# Reading a Charged Helical Face: a Nanobody on a Transposase Fragment

How does a small protein hold on to a surface that is mostly helix, dotted with charge, and offers few greasy patches? The target is a transposase from Bacteroidota, possibly a single domain of it; transposases are enzymes that move segments of DNA. The site spans two helical stretches and a short loop. One stretch presents Arg14, Gln17, Leu18, Leu20, Glu21, His24 and Arg25. The other runs from Trp53 to Glu68, interrupted by the loop at Thr58 and Pro59. A binder must satisfy the charges, find the scattered hydrophobic spots and use whatever backbone the loop leaves open.

Nothing here has been tested at the bench: the structures and the verdicts on binding alike are computed, not measured.

Target sequence: MSLQKQGISLNKLRRYQLILELYHRHKTEDIADAVVLRKYIYPVYPISRTTLWTILTTPVNKELRELETQINQQQQLFS

The binder is a nanobody, numbered sequentially along the chain shown.

Starting nanobody sequence: EVQLVESGGGQVETGGSLRLSCQASGSISDLDYVAWFRQRPGKEREFVATILTGTDLLTYGSSVKGRFTISRDNAKSTVYLQMNSLKPEDTAVYYCYAARGIRPSWGQGTQVTVSS

Backbone model:
């Protein structure tokens, strides 16, 4: 994966972390995902319901760790 | 599914301190969200504090900011809540909460009672 694509992926995953924080902070009651999105997420991050589902089904922290390992290994090859 | 076990609750006088622990099954570095919530008598469960992976995002509920500190020890798979300057209004059952993917997990809760 190129350095540019690694940077885009890292920024995307960090944004997903912020959206997950808003979701889980407010989804502690018997409140529908659509309500959480409309009231608490959309005003900050205007995403679709489909995008929210993608985020919720992404293992964000696992992917971040794998990407960071990849970056570190590439840097060590040139040291 | 992540299993969570809280400990460290008890009775303490106003102005006192307690440290809660939440031990998770498996690695906490793989969890997408880890937080403390509480349920005060007659109230709905409310957010207290969260610490996210990446180590720098800490968020606190307004009633506890400046008095409570959340932290973690990845080697022990444990999340902590240091509670200082406790008030009778902090009396509650405190719950650890975690999520991996879409599924949340709650601990059983630990009682904190602050006497006046």
């Amino acid at each position: 994966m190129s350095l540019q694509k690694q940077g885009i992926s890292l920024n995307k995953l960090r944004r997903y972390q912020l959206i997950l924080e808003l979701y889980h902070r407010h989804k502690t009651e018997d409140i529908a995902d659509a309500v959480v999105l409309r009231k608490y997420i959309y005003p900050v991050y205007p995403i679709s319901r489909t995008t929210l589902w993608t985020i919720l089904t992404t293992p964000v922290n696992k992917e971040l760790r794998e990407l960071e390992t990849q970056i570190n290994q590439q840097q060590q090859l040139f040291s | 599914e992540v299993q969570l076990v809280e400990s460290g609750g008890g009775q303490v006088e106003t102005g006192g301190s307690l440290r809660l622990s939440c031990q998770a099954s498996g690695s906490i570095s793989d969890l997408d969200y880890v937080a403390w919530f509480r349920q005060r008598p007659g109230k709905e469960r409310e957010f207290v504090a969260t610490i996210l992976t990446g180590t720098d995002l800490l968020t606190y509920g307004s009633s506890v900011k400046g008095r409570f500190t959340i932290s973690r020890d990845n080697a022990k798979s444990t999340v902590y809540l240091q509670m200082n300057s406790l008030k009778p209004e902090d009396t509650a059952v405190y719950y650890c909460y975690a999520a991996r993917g879409i599924r949340p997990s709650w601990g059983q809760g630990t009682q904190v009672t602050v006497s006046s």

In the starting model, the binder's Asp30 forms a salt bridge with target Arg65, Tyr33 lies against Glu21 and His24, Tyr97 sits on His24, and Ile102 packs against Trp53. This is the first current lead.

## 1. Positions 55 and 101

The first variant has isoleucine in place of Thr55, in CDR2, and glutamine in place of Gly101, in CDR3. Thr55 has no steady contact with the target, and Gly101 only grazes His24 and Leu56.

The pair is predicted to boost binding, and it becomes the current lead. Ile55 now packs on Arg14 and Leu18, while the Gln101 side chain hydrogen-bonds to the backbone of Thr57 and packs on that residue. The likely reason is that two idle positions now do work, one hydrophobic and one polar.

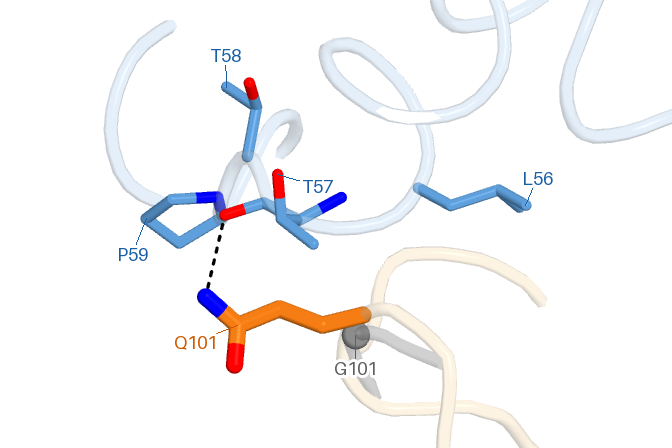
Glutamine in place of Gly101, with target residues Leu56, Thr57, Thr58 and Pro59; the old side chain is gray, the new one orange and the target blue. Dashes in these pictures mark polar contacts in a single prediction; the text goes by what most predictions agree on, which may be fewer bonds.

## 2. Positions 29 and 50

Next come proline in place of Ser29, in CDR1, and proline in place of Thr50, in CDR2. Ser29 packs on Arg65; Thr50 packs on Glu21.

This variant ranks worse, so the current lead stays. Both prolines make only glancing contact, and Ile55 loses its packing on Arg14. Proline is rigid, which may disturb the loops, but the two mutations cannot be separated.

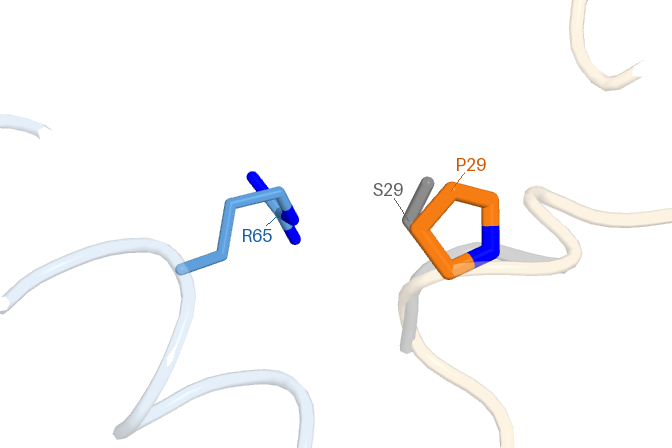
Proline in place of Ser29, with target residue Arg65.

## 3. Positions 33, 55 and 57

Here phenylalanine stands in place of Tyr33, threonine in place of Ile55 and alanine in place of Leu57. Tyr33 covers Glu21 and His24, Ile55 packs on Arg14 and Leu18, and Leu57 brushes Leu18.

By the model, this variant is much less likely to bind, and the current lead is kept. No reliable placement on the target emerges, so there are no new contacts to read. All three mutations trim a side chain, removing a hydroxyl in one case and hydrophobic bulk in the others; that shared loss is a plausible cause.

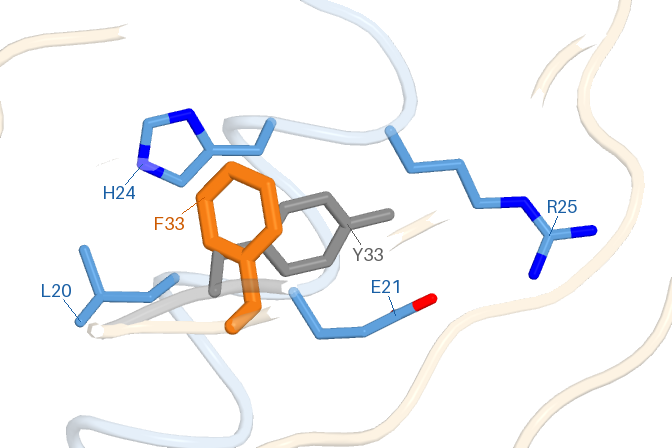
Phenylalanine in place of Tyr33, laid onto the earlier design's pose, with target residues Leu20, Glu21, His24 and Arg25.

## 4. Positions 54 and 97

Two mutations again: serine in place of Gly54, in CDR2, and phenylalanine in place of Tyr97, in CDR3. Gly54 hydrogen-bonds to Arg14 through its backbone. Tyr97 both hydrogen-bonds to His24 and packs on it.

The combination is predicted to be strongly damaging and is not carried forward. The model gives no trustworthy pose. Serine adds a side chain where there was none, and phenylalanine gives up a hydroxyl; either could matter, and this variant does not say which.

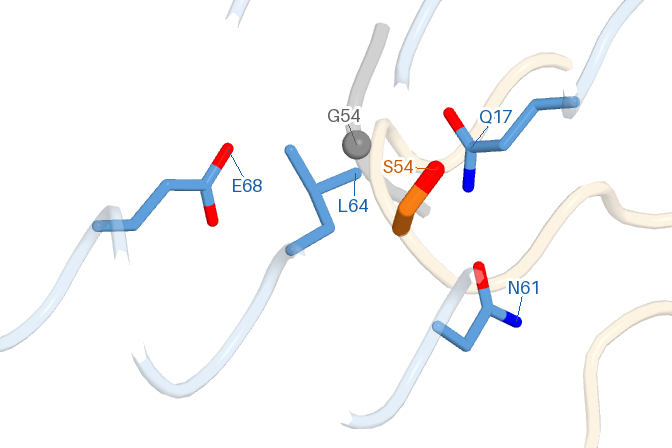
Serine in place of Gly54, laid onto the earlier design's pose, with target residues Gln17, Asn61, Leu64 and Glu68.

## 5. Positions 33, 52 and 59

This variant carries leucine in place of Tyr33, isoleucine in place of Leu52 and aspartate in place of Thr59. Tyr33 packs on Glu21 and His24, Leu52 also packs on Glu21, and Thr59 lightly touches Glu21 and Arg25.

It ranks far worse, leaving the current lead unchanged. Again the binder has no dependable position. One suspect is charge, since Asp59 brings a negative group near the negative Glu21, though the loss of the aromatic ring at 33 is just as open to blame.

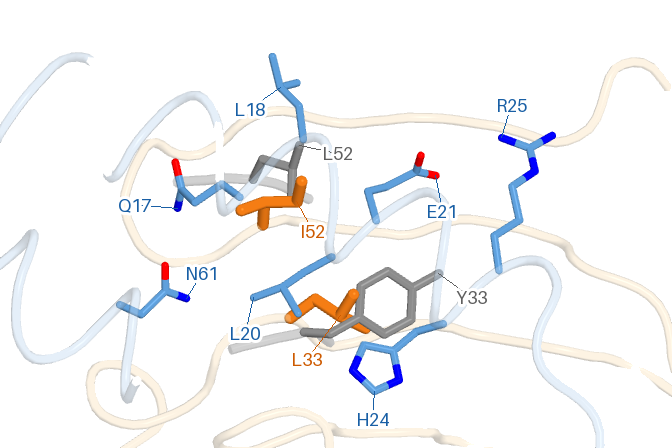
Leucine in place of Tyr33 and isoleucine in place of Leu52, laid onto the earlier design's pose, with target residues Gln17, Leu18, Leu20, Glu21, His24, Arg25 and Asn61.

## 6. Positions 29, 97 and 104

Now leucine replaces Ser29, phenylalanine appears in place of Tyr97, and tyrosine in place of Pro104. Ser29 packs on Arg65, Tyr97 hydrogen-bonds to His24 and packs on it, and Pro104 has no steady contact.

The trio is predicted to be advantageous and becomes the current lead. Leu29 touches Asn61 and Arg65 only lightly. Phe97 keeps its packing on His24 without the hydrogen bond, Tyr104 still meets nothing, and Gln101 now also packs on Thr58 and Pro59. These contacts do not clearly explain the gain. They do show that Phe97, part of a failed pair earlier, is acceptable in this company.

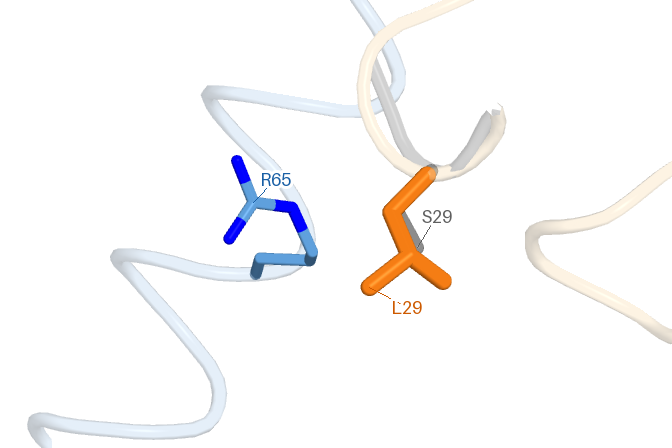
Leucine in place of Ser29, with target residue Arg65.

## 7. Positions 30, 52 and 97

The mutations are glutamate in place of Asp30, tyrosine in place of Leu52 and threonine in place of Phe97. Asp30 holds the salt bridge with Arg65, Leu52 packs on Glu21, and Phe97 packs on His24.

Binding is predicted to diminish sharply, and the current lead remains. No confident arrangement survives. Glutamate keeps the charge of aspartate but is longer, tyrosine is much bulkier than leucine, and threonine has no ring to set against His24. Any of these could contribute.

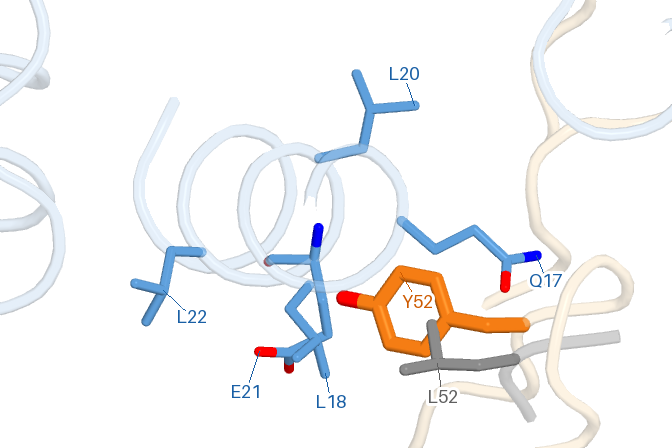
Tyrosine in place of Leu52, laid onto the earlier design's pose, with target residues Gln17, Leu18, Leu20, Glu21 and Leu22.

## 8. Positions 32, 34 and 100

Asparagine in place of Asp32 comes with isoleucine in place of Val34 and glutamate in place of Arg100. The Asp32 side chain hydrogen-bonds to the backbone of Val60 and Asn61, and the residue packs on Pro59. Neither Val34 nor Arg100 has a steady target contact.

This variant ranks better and is the new current lead. The Asn32 side chain reaches the backbone of Thr58, Val60 and Asn61, its own backbone hydrogen-bonds to Gln17, and it packs on Leu20, Pro59 and Val60. Gly54 now bonds through its backbone to Gln17 and Asn61, and Ile55 adds Gln17. In exchange, Thr50 loses its packing on Glu21 and Gln101 its hydrogen bond to Thr57. A neutral amide can both donate and accept hydrogen bonds, which probably suits exposed backbone better than a carboxylate does. Ile34 and Glu100 still touch nothing, so their share is unknown.

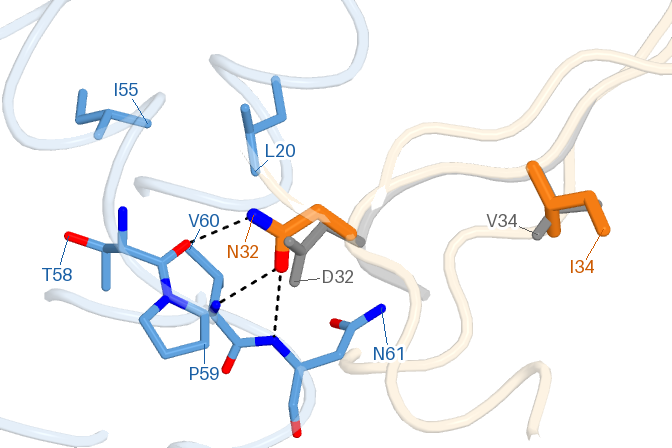
Asparagine in place of Asp32 and isoleucine in place of Val34, with target residues Leu20, Ile55, Thr58, Pro59, Val60 and Asn61.

## 9. Positions 29, 32 and 55

This time alanine is in place of Leu29, histidine in place of Asn32 and proline in place of Ile55. Leu29 packs on Arg65 and hydrogen-bonds to it through its backbone, Asn32 has the network just described, and Ile55 packs on Arg14, Gln17 and Leu18.

By the model, the variant is far less likely to bind; the current lead holds. It has no settled pose. Histidine lacks the compact amide of asparagine, which may cost much of that network, but the other two mutations also hit working positions.

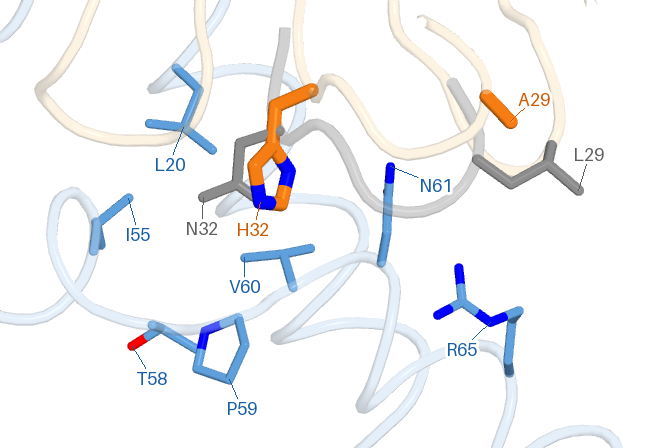
Histidine in place of Asn32 and alanine in place of Leu29, with target residues Leu20, Ile55, Thr58, Pro59, Val60, Asn61 and Arg65.

## 10. Positions 33, 50 and 99

The next set is histidine in place of Tyr33, lysine in place of Thr50 and tyrosine in place of Ala99. Tyr33 packs on Glu21 and His24, Thr50 barely meets Glu21, and Ala99 packs on His24.

The result is predicted to be severely damaging, so nothing is carried forward. Lysine could in principle pair with Glu21, yet no reliable pose shows it doing so. Tyrosine is far larger than the alanine it replaces, and crowding beside His24 is one possible cause.

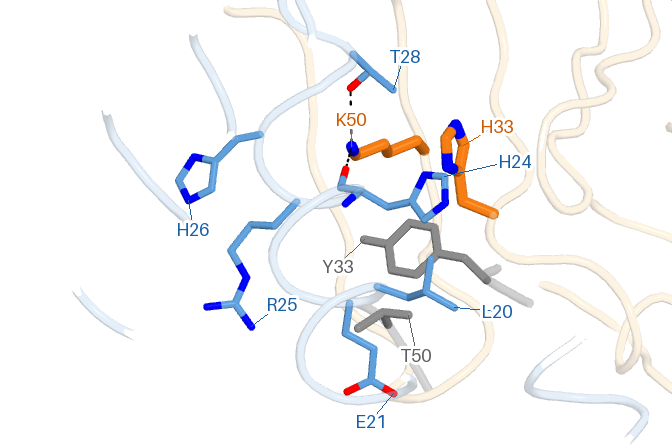
Histidine in place of Tyr33 and lysine in place of Thr50, with target residues Leu20, Glu21, His24, Arg25, His26 and Thr28.

## 11. Positions 52, 55 and 101

Valine in place of Leu52, glutamate in place of Ile55 and arginine in place of Gln101 make up this variant. Leu52 packs on Gln17 and Glu21, Ile55 on Arg14, Gln17 and Leu18, and Gln101 on Thr57, Thr58 and Pro59.

It ranks far worse than the current lead, which stays. Here the pose is readable. Glu55 gains a salt bridge with Arg14 but gives up Gln17 and Leu18; Val52 loses Glu21; Arg101 keeps all its packing partners. Backbone hydrogen bonds from Asn32 and Gly54 disappear too, while Thr50 regains Glu21. The inference is that one new charge pair does not repay the lost hydrophobic cover and backbone bonding.

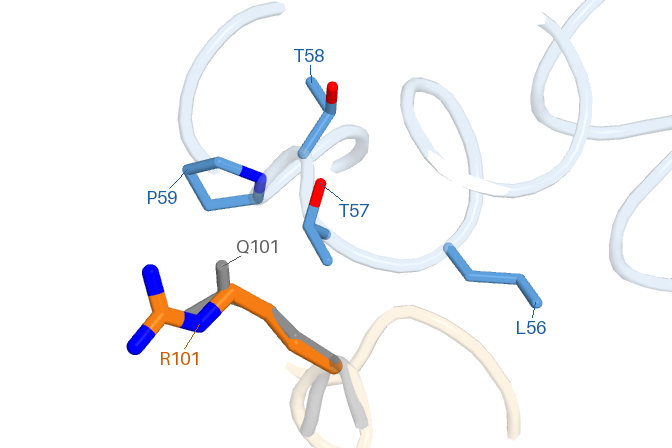
Arginine in place of Gln101, with target residues Leu56, Thr57, Thr58 and Pro59.

## 12. Positions 33 and 97

Glutamine now sits in place of Tyr33, and aspartate in place of Phe97. Both original residues pack on His24, and Tyr33 also covers Glu21.

Predicted binding falls steeply, and the current lead is unchanged. The model finds no convincing placement. Both mutations remove an aromatic ring from the area around His24, which is the simplest explanation.

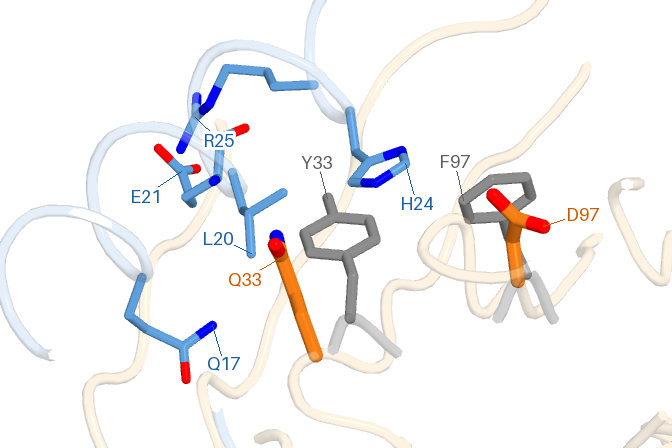
Glutamine in place of Tyr33 and aspartate in place of Phe97, laid onto the earlier design's pose, with target residues Gln17, Leu20, Glu21, His24 and Arg25.

## 13. Positions 54 and 97

Arginine in place of Gly54 is paired with leucine in place of Phe97. Gly54 hydrogen-bonds through its backbone to Gln17 and Asn61, and Phe97 packs on His24.

The variant is predicted to be heavily damaging and is dropped. Arg54 does find partners: a salt bridge with Glu68, and packing on Asn61, Leu64 and Arg65. Asp30 also gains Lys62, and Thr50 and Thr59 gain Glu21. Against that, Gly54's backbone bonds go, Leu97 has no steady contact, Leu29 loses Arg65, and Asn32 loses its backbone bond to Gln17. The bulky new side chain probably costs more than its charge earns, though Leu97 shares the suspicion.

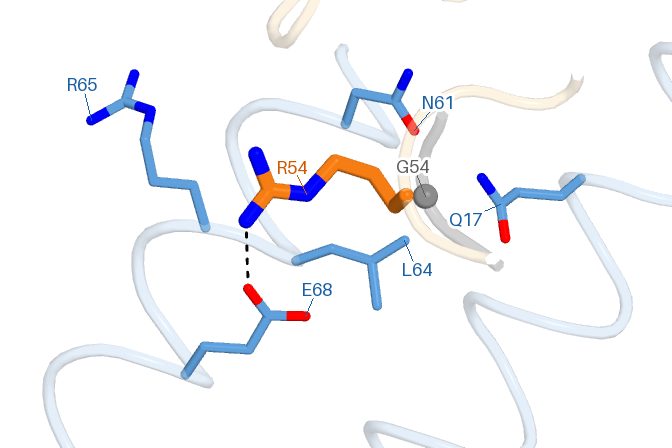
Arginine in place of Gly54, with target residues Gln17, Asn61, Leu64, Arg65 and Glu68.

## 14. Positions 30 and 55

Two glutamines arrive together, one in place of Asp30 and one in place of Ile55. Asp30 makes the salt bridge with Arg65; Ile55 packs on Arg14, Gln17 and Leu18.

This variant ranks worse, and the current lead continues. Gln30 packs on Lys62 instead, Gln55 merely skims Arg14, and backbone hydrogen bonds from Leu29, Asn32 and Gly54 vanish. Glutamine is neutral, so it cannot replace the salt bridge, and it is too polar to replace isoleucine's hydrophobic packing.

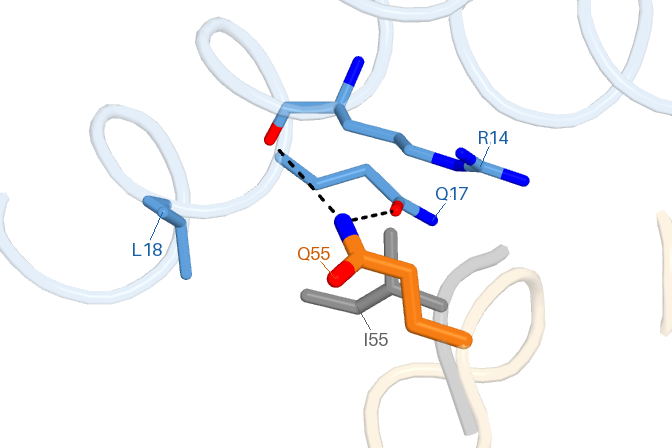
Glutamine in place of Ile55, with target residues Arg14, Gln17 and Leu18.

## 15. Positions 33, 54 and 59

The mutations are leucine in place of Tyr33, proline in place of Gly54 and serine in place of Thr59. Tyr33 packs on Glu21 and His24, Gly54 bonds through its backbone to Gln17 and Asn61, and Thr59 grazes Glu21 and Arg25.

By the model, binding is much less likely, and the current lead stands. No dependable pose remains. Proline has no backbone N–H and is rigid, so it is a poor stand-in for glycine here, but the lost ring at 33 may matter as much.

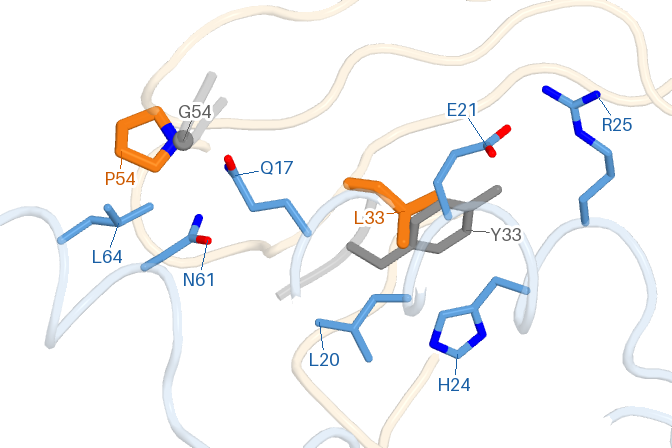
Proline in place of Gly54 and leucine in place of Tyr33, with target residues Gln17, Leu20, Glu21, His24, Arg25, Asn61 and Leu64.

## 16. Positions 29, 31 and 97

Isoleucine in place of Leu29, alanine in place of Leu31 and methionine in place of Phe97 form this variant. Leu29 packs on Arg65 and bonds to it through its backbone, Leu31 bonds through its backbone to Asn61, and Phe97 packs on His24.

It ranks far worse, and the current lead is retained. There is no firm pose to interpret. Methionine is hydrophobic but not aromatic, which may weaken the packing on His24; the contacts do not reveal what the two CDR1 mutations contribute.

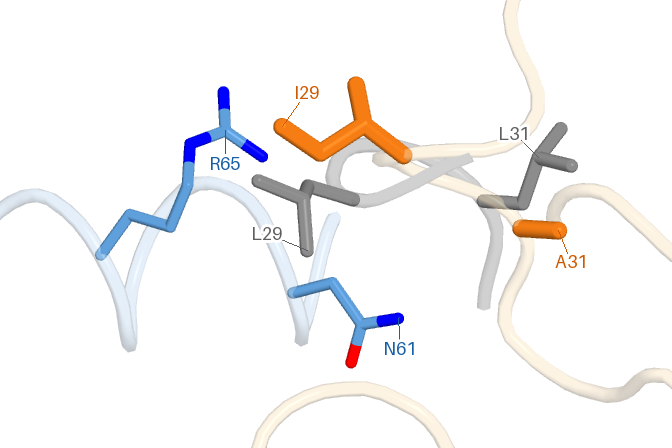
Isoleucine in place of Leu29 and alanine in place of Leu31, with target residues Asn61 and Arg65.

## The final design

The best design is therefore the variant with Asn32, Ile34 and Glu100, built on Ile55, Gln101, Leu29, Phe97 and Tyr104. It ranks far better than the starting nanobody, and its modelled interface is confident.

Final nanobody sequence: EVQLVESGGGQVETGGSLRLSCQASGSILDLNYIAWFRQRPGKEREFVATILTGIDLLTYGSSVKGRFTISRDNAKSTVYLQMNSLKPEDTAVYYCFAAEQIRYSWGQGTQVTVSS

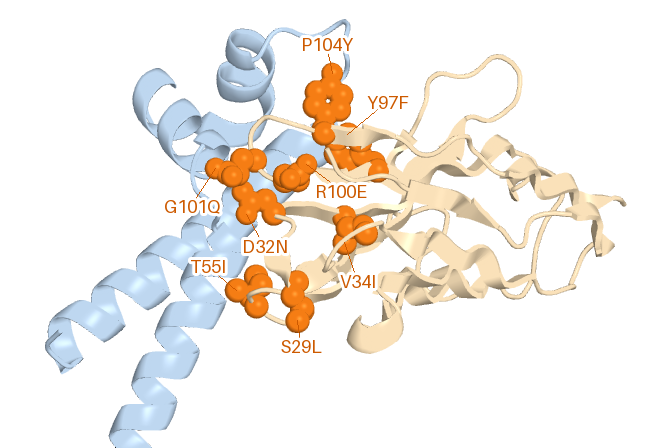
The whole final complex, with the target pale blue, the binder pale orange and the side chains that differ from the start shown as orange spheres.

## What this target wants from a binder

The predictions favor aromatic residues around His24. Tyr33 is never replaced successfully: phenylalanine, leucine, histidine and glutamine all appear in variants that fall far behind. At 97, tyrosine and phenylalanine both serve, while threonine, aspartate, leucine and methionine all accompany large losses.

Position 55 favors a hydrophobic side chain over Arg14, Gln17 and Leu18. Isoleucine arrives with a gain, whereas threonine, proline, glutamate and glutamine all come with losses. Leu52, beside it, is also best left alone on present evidence.

For the loop and the start of the second helix, the predictions favor a compact, neutral, polar residue at 32, where asparagine meets several backbone groups, and glutamine at 101. Gly54 should stay small, since serine, arginine and proline all coincide with steep drops. Asp30 suits Arg65, and neither glutamate nor glutamine improves on it in the sets tried.

What to avoid, then, is polar or charged replacement of the hydrophobic contacts, bulk at 54, and trust in a single new salt bridge to pay for lost packing. One caution applies throughout: every variant changes at least two positions, so these lessons rest on recurring patterns, not on isolated mutations.